The starting design is an antibody Fv directed at a fimbrial-type adhesion domain-containing protein from Stenotrophomonas.

Target sequence: MTVTCLVPVRFAFMGIDNTGDSASVATRYGLGLSPDAEKIGGAVISFKDPSSDGSPVHYTRSEDGGQQWEPSGNEGSTWLGKVSINGFSTAPGVVTGPDPIASLQVDLEVRTYVQPTNALTIDDNVPIHGSATVDLIYL

Starting design: VH: QVQLQQSGAELVKPGASVKISCKASGVTLTGSYMNWVKQRPGKGLEWIGQIHRYHGIINYNGKFKGKATLTADKSSSTAYMQLSSLSSEDSAVYFCARERFWNGDEGMDYWGQGTSVTVSS VL: DIQMTQTTSSLSASLGDRVTISCRASQDIFEFVNWYQQKPDGTVKLLIYYASSLHSGVPSRFSGSGSGTDYSLTISNLEQEDIATYFCQQFNENPLTFGGGTKLEIK

Co-folded model of the target and the binder:
Amino acid sequence: MTVTCLVPVRFAFMGIDNTGDSASVATRYGLGLSPDAEKIGGAVISFKDPSSDGSPVHYTRSEDGGQQWEPSGNEGSTWLGKVSINGFSTAPGVVTGPDPIASLQVDLEVRTYVQPTNALTIDDNVPIHGSATVDLIYL
Amino acid sequence: QVQLQQSGAELVKPGASVKISCKASGVTLTGSYMNWVKQRPGKGLEWIGQIHRYHGIINYNGKFKGKATLTADKSSSTAYMQLSSLSSEDSAVYFCARERFWNGDEGMDYWGQGTSVTVSS
Amino acid sequence: DIQMTQTTSSLSASLGDRVTISCRASQDIFEFVNWYQQKPDGTVKLLIYYASSLHSGVPSRFSGSGSGTDYSLTISNLEQEDIATYFCQQFNENPLTFGGGTKLEIK
């Protein structure tokens, strides 16, 4: 995933779970329901290896709409939040929020966790239907 | 540096209500989910529910719907749990605990000291 | 709801011992399990998250392992401060549920 701006700007990302009523816990993206309205499982969407103009950048997260920020991530990765917003700073450990940057390159990883068939009431194939939107928020 | 300070012990009569507070201090205390957990003497831990203090999203354990009501005050970094129609089954220690979400991982990384509620006639 | 079972309710060991506390889930929980320590004074701390990840400030003598339905907490080189009750907790689906706890005592 790449972002390119004409001038340096502060921005963040938020995930929108288009199947949110099927999510197994609040922090995961839903995968749909079985015919008996059973939750199929969940997905975690993560950022990996963020850089700006070839230089590493660091994660920062706000749980309150950008009022307060904390460093986030572990081993170069953090999650795409559904109610939190995730931005990028040029230094690690900042609490002041995202720095203005003109470019971002970052990978997105999707990890899916599907319930075992013996935990579901199934007598036919059950489709796995997840849908998420990545929302870019200018700060 | 994160500290969760709960309100003091409560001695109440059957049928009454009680409201327990959990005030958070330190870095990044608004907006996170705050969990509530019940522990009866000599018993395990029961999850009551959670509230996102900024967005107001609440998830209850269905066992506690109608018993517990979760609220939060965004301006004071304080979460509340009200227990209604108290009976002897509600005599327990109640904890608040902050949910921390890492990359697909989560846990209650900081816990309050607990609030003892005793229901006696 | 997912049931978490700790079949051993109480465990006695000597200082310096290696102890293992077991936890079984009623279904596959994909390593979405945490371990908590409750000291005798009632204080609760997170030890291990996501089956095997050590929480910040927790001594390296604590470790977690497992997969599927079977998980364990291991304490190597047992110390006096490790007297506590240990709980597993799943976060694969709501409601979040805890094991019944394992009380560790020093002989």

Antibody residues are marked HC (heavy chain) or LC (light chain), unmarked residues are the target's, and numbering runs sequentially along each chain. All structures and binding changes here are computed, not measured.

CDR-H1 and CDR-H2 hydrogen bond to the target loop carrying E63 and D64, while CDR-H3 lies against T27 and the stretch from S77 to W79. The light chain meets S24, R28, Y113 and Q115. This design is the first parent sequence, and a mutant replaces its parent only if predicted binding improves.

The HC F101S mutant and the parent sequence are predicted to bind about the same. In CDR-H3, phenylalanine rests against T27 and W79. Serine gives up both contacts but keeps the backbone hydrogen bond to R61, suggesting that the ring contributes little in this pose.

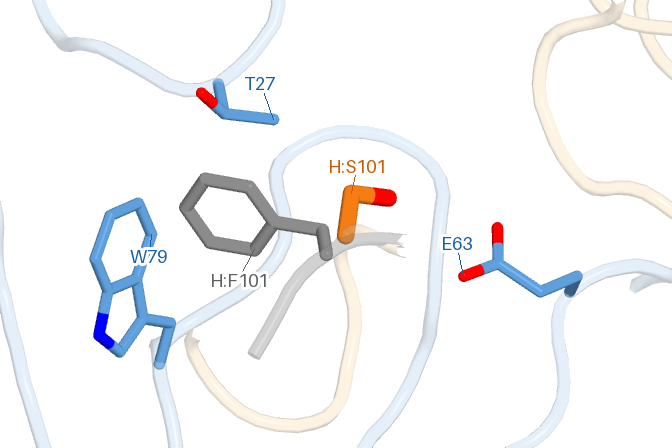
HC F101S with target T27, E63 and W79, showing the old side chain in gray, the new one in orange and target residues in blue. Only one of the repeated predictions is pictured each time, with dashes for its possible hydrogen bonds; only those that persist from model to model count as bonds in the text.

Next to the parent sequence, HC Y54S is expected to bind about equally well. This CDR-H2 position still touches D64 but loses its hydrogen bond to that residue's backbone, and the HC F101 bond to R61 also disappears. Neither bond seems essential.

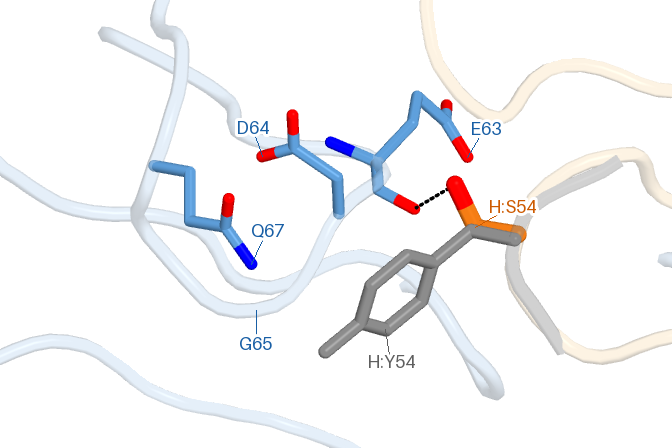
HC Y54S with target E63, D64, G65 and Q67.

Following LC E93Y, the antibody is predicted to bind more strongly. The CDR-L3 glutamate touches S24 and hydrogen bonds to Q115. Tyrosine lies against S24, K39 and Q115 and bonds to the K39 backbone. Its broad ring plausibly bridges these loops better, outweighing the contacts HC N103 loses with S46 and S77. LC E93Y joins the parent sequence.

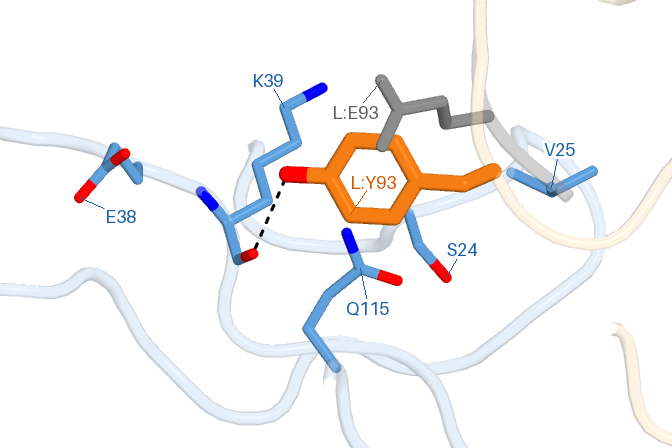
LC E93Y with target S24, K39 and Q115.

Pairing HC Y54H with LC F32Y gives far weaker predicted binding. Histidine stays against D64 without the backbone hydrogen bond. In CDR-L1, phenylalanine contacts R28, W79 and Y113, whereas tyrosine keeps only Y113, adding a hydrogen bond to it. The bonds from LC F91 to R28 and LC Q27 to Q115 also vanish. Since serine is tolerated at HC 54, suspicion falls on the added LC 32 hydroxyl, though neither mutation is tested alone.

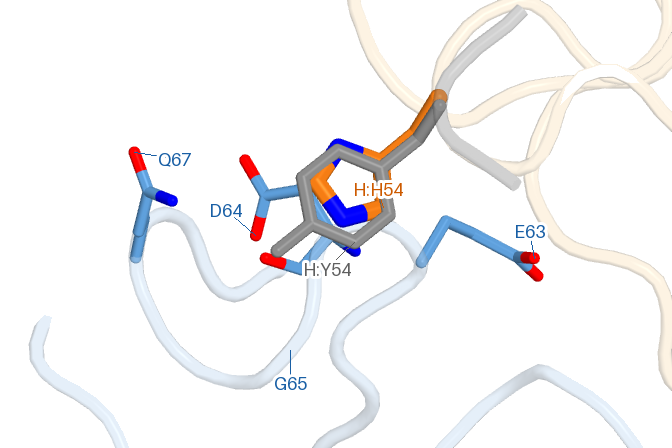
HC Y54H with target E63, D64, G65 and Q67.

Compared with the parent sequence, LC Y50S plus LC Y93I is modelled to bind about equally well. The CDR-L2 tyrosine only grazes R111, and serine makes no lasting contact. Isoleucine at LC 93 retains S24 and Q115 but releases K39, and backbone bonds to R61 and R28 drop out elsewhere. The contacts do not explain why these losses are tolerated.

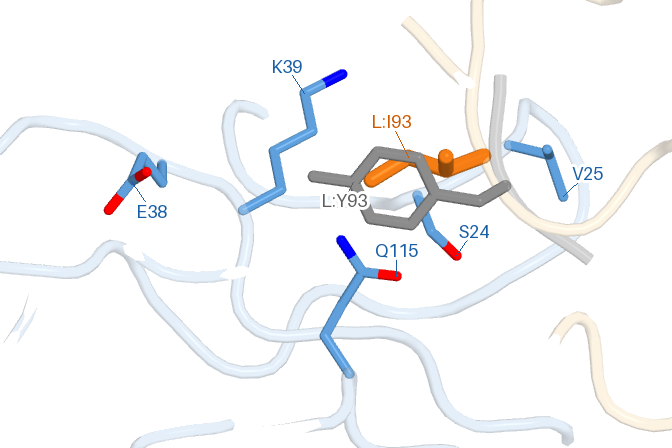
LC Y93I with target S24, K39 and Q115.

After HC F101K, predicted binding is about as strong as before. Phenylalanine in this parent contacts T27 and R61, while lysine lies along T27 and W79, presumably using its hydrocarbon stem. HC N103 regains S77 as HC R100 loses a salt bridge to E70. Again, the ring appears dispensable.

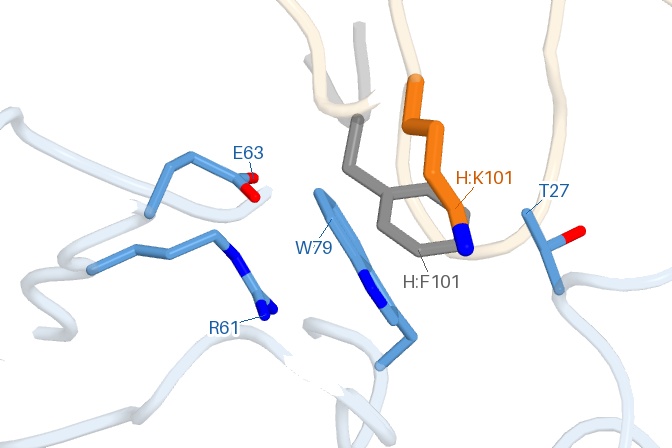
HC F101K with target T27, R61, E63 and W79.

The mutant combining HC H55Y and HC W102D is predicted to bind tighter than the parent sequence. In CDR-H2, the new tyrosine stays against V83 but hydrogen bonds to the backbone of G65 instead of V83. In CDR-H3, tryptophan merely brushes R61 and P71. Aspartate forms a salt bridge with R61 and hydrogen bonds to the backbones of K82, V83 and S84, plus the S84 side chain.

A loop's backbone amides can cradle a small carboxylate, which probably offsets the nearby negative charge of E63. HC R100 also gains a bond to P71, and HC F101 trades T27 for E70. The aspartate looks like the main contributor, but its effect is not isolated. Both mutations are carried forward.

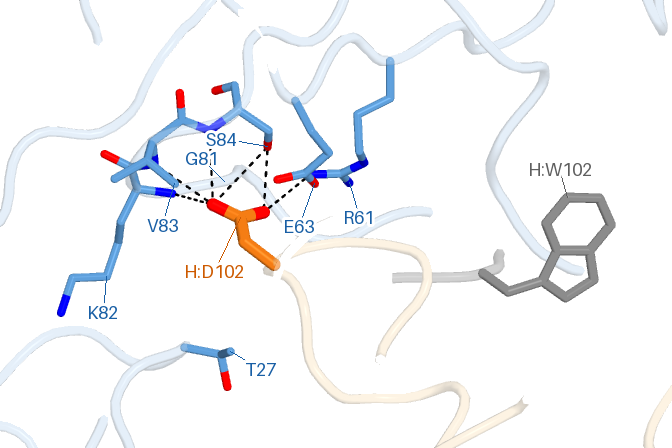
HC W102D, with the old binder laid onto the new pose, beside target R61, E63, K82, V83 and S84.

Next to this parent sequence, LC N92R is predicted to bind far worse. The CDR-L3 asparagine holds R28 through both backbone and side-chain hydrogen bonds. Arginine may crowd and repel R28, but the mutant cannot be placed reliably on the target, so this remains an inference.

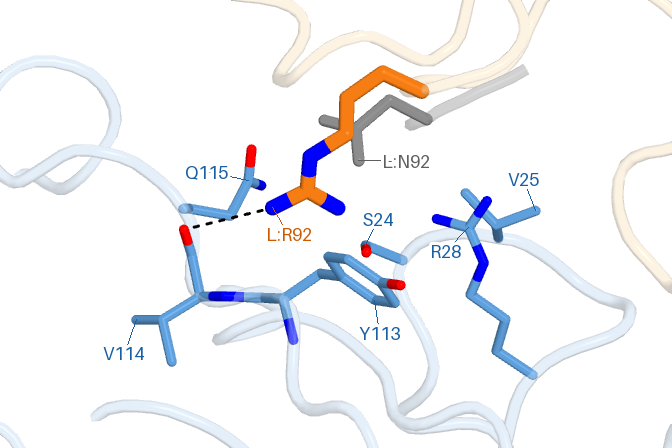
LC N92R with target S24, R28, Y113 and Q115.

With HC Y33L, the antibody is expected to bind about as strongly as before. This CDR-H1 tyrosine has no stable contact in the parent, while leucine reaches A26. The antibody shifts, so that HC Q50 engages A26 and HC T28 bonds to E63, while HC S32 and HC H52 let go of E63. The gains and losses seem to cancel.

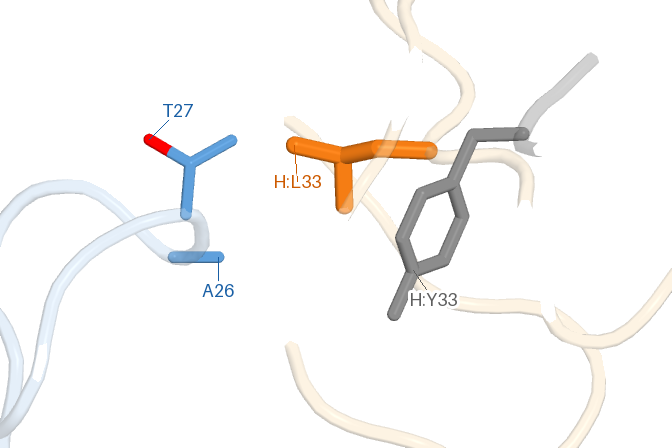
HC Y33L with target A26 and T27.

LC Y93W and the parent sequence have about the same predicted affinity. Tryptophan keeps S24, K39 and Q115 and extends to I40 and G41, but lacks the bond to the K39 backbone. Its wider surface may compensate. Tyrosine stays.

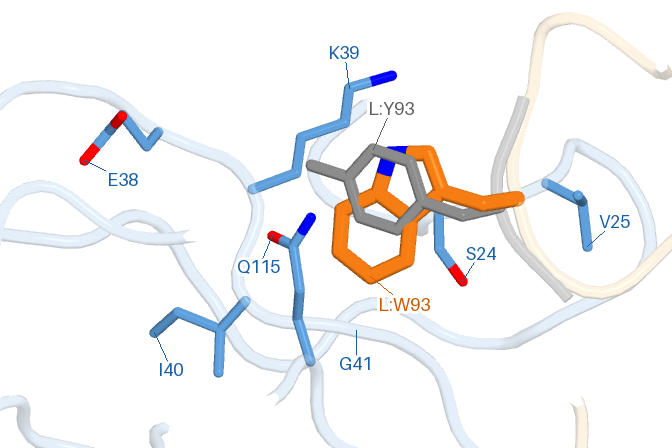
LC Y93W with target S24, K39, I40, G41 and Q115.

Relative to the parent sequence, LC Y93L is computed to bind worse. Leucine touches S24 and Q115 but loses K39 entirely, suggesting that a large ring's reach is useful. Isoleucine makes the same contacts without a penalty, however, so side-chain shape or its accompanying LC Y50S may also matter.

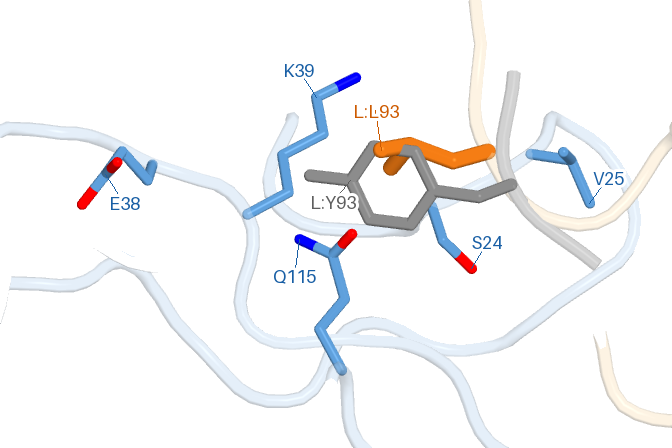
LC Y93L with target S24, K39 and Q115.

Following HC N103H and LC Y93H together, the antibody is predicted to bind more weakly. The CDR-H3 asparagine sits against W79, whereas histidine only skims that region. Histidine at LC 93 keeps tyrosine's neighbors but not its hydrogen bond. CDR-H2 also loses bonds to E63 and G65 while regaining one to D64. Either mutation could be responsible.

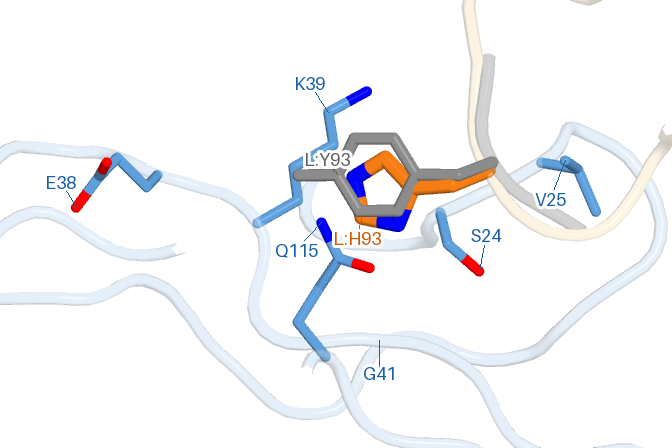
LC Y93H with target S24, K39 and Q115.

The HC N103F mutant has far weaker predicted binding than the parent sequence. Phenylalanine keeps W79 and adds R61, but HC S32 and HC H52 no longer nestle against E63, and HC R100 loses its bond to P71. A bulky ring beside HC D102 probably disturbs the surrounding fit, costing more than the new contact earns.

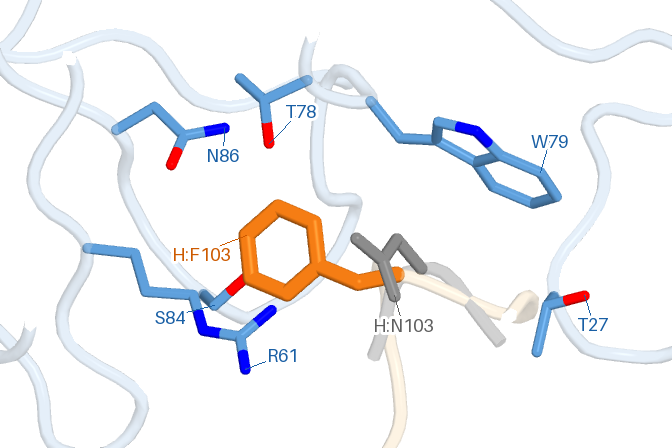
HC N103F with target R61, T78, W79 and S84.

Against the parent sequence, HC N103D with LC N92E is expected to bind worse. Glutamate keeps the backbone bond to R28 and forms a salt bridge with it, but aspartate makes only glancing contact with S77 and W79. The same E63 and P71 contacts disappear as with HC N103F, which hints at HC 103 as the cause without proving it.

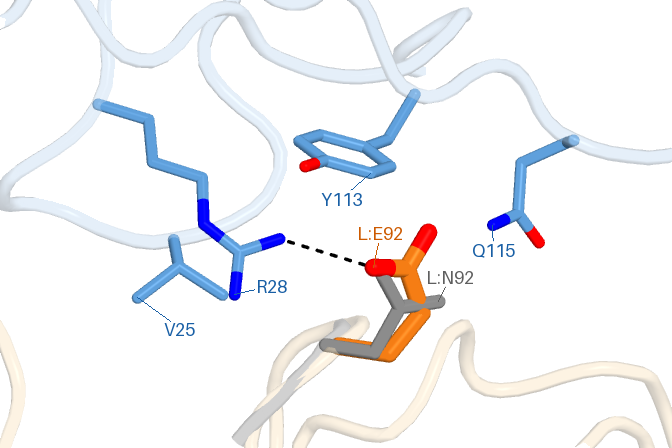
LC N92E with target V25, R28, Y113 and Q115.

The best design overall carries HC H55Y, HC W102D and LC E93Y. It is predicted to bind far better than the starting design, with a confidently modelled interface.

Final design: VH: QVQLQQSGAELVKPGASVKISCKASGVTLTGSYMNWVKQRPGKGLEWIGQIHRYYGIINYNGKFKGKATLTADKSSSTAYMQLSSLSSEDSAVYFCARERFDNGDEGMDYWGQGTSVTVSS VL: DIQMTQTTSSLSASLGDRVTISCRASQDIFEFVNWYQQKPDGTVKLLIYYASSLHSGVPSRFSGSGSGTDYSLTISNLEQEDIATYFCQQFNYNPLTFGGGTKLEIK

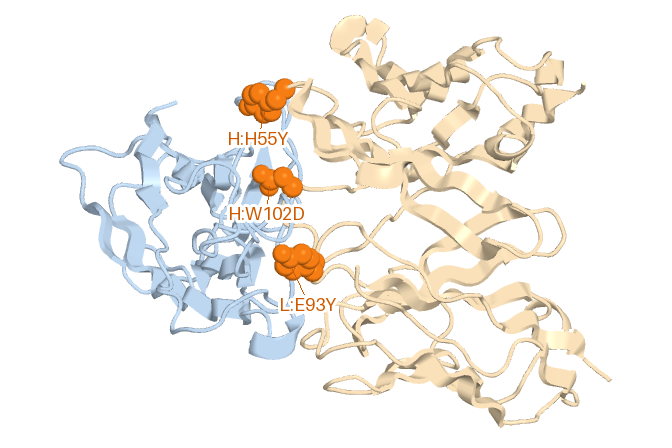
The final complex, with the target in pale blue, the binder in pale orange and side chains that differ from the start as orange spheres.

On the heavy chain, the predictions favor aspartate at HC 102, pairing with R61 and the K82 to S84 backbone, together with tyrosine at HC 55 against V83. They favor keeping a small, neutral asparagine at HC 103 beside W79. HC 33, 54 and 101 look more permissive, although the last two are tested only before HC W102D arrives.

On the light chain, they favor tyrosine or tryptophan at LC 93 to span S24, K39 and Q115, asparagine at LC 92 to hold R28, and probably phenylalanine at LC 32 among R28, W79 and Y113. They argue against arginine at LC 92, leucine at LC 93, a bulky ring at HC 103 and, less certainly, an added hydroxyl at LC 32.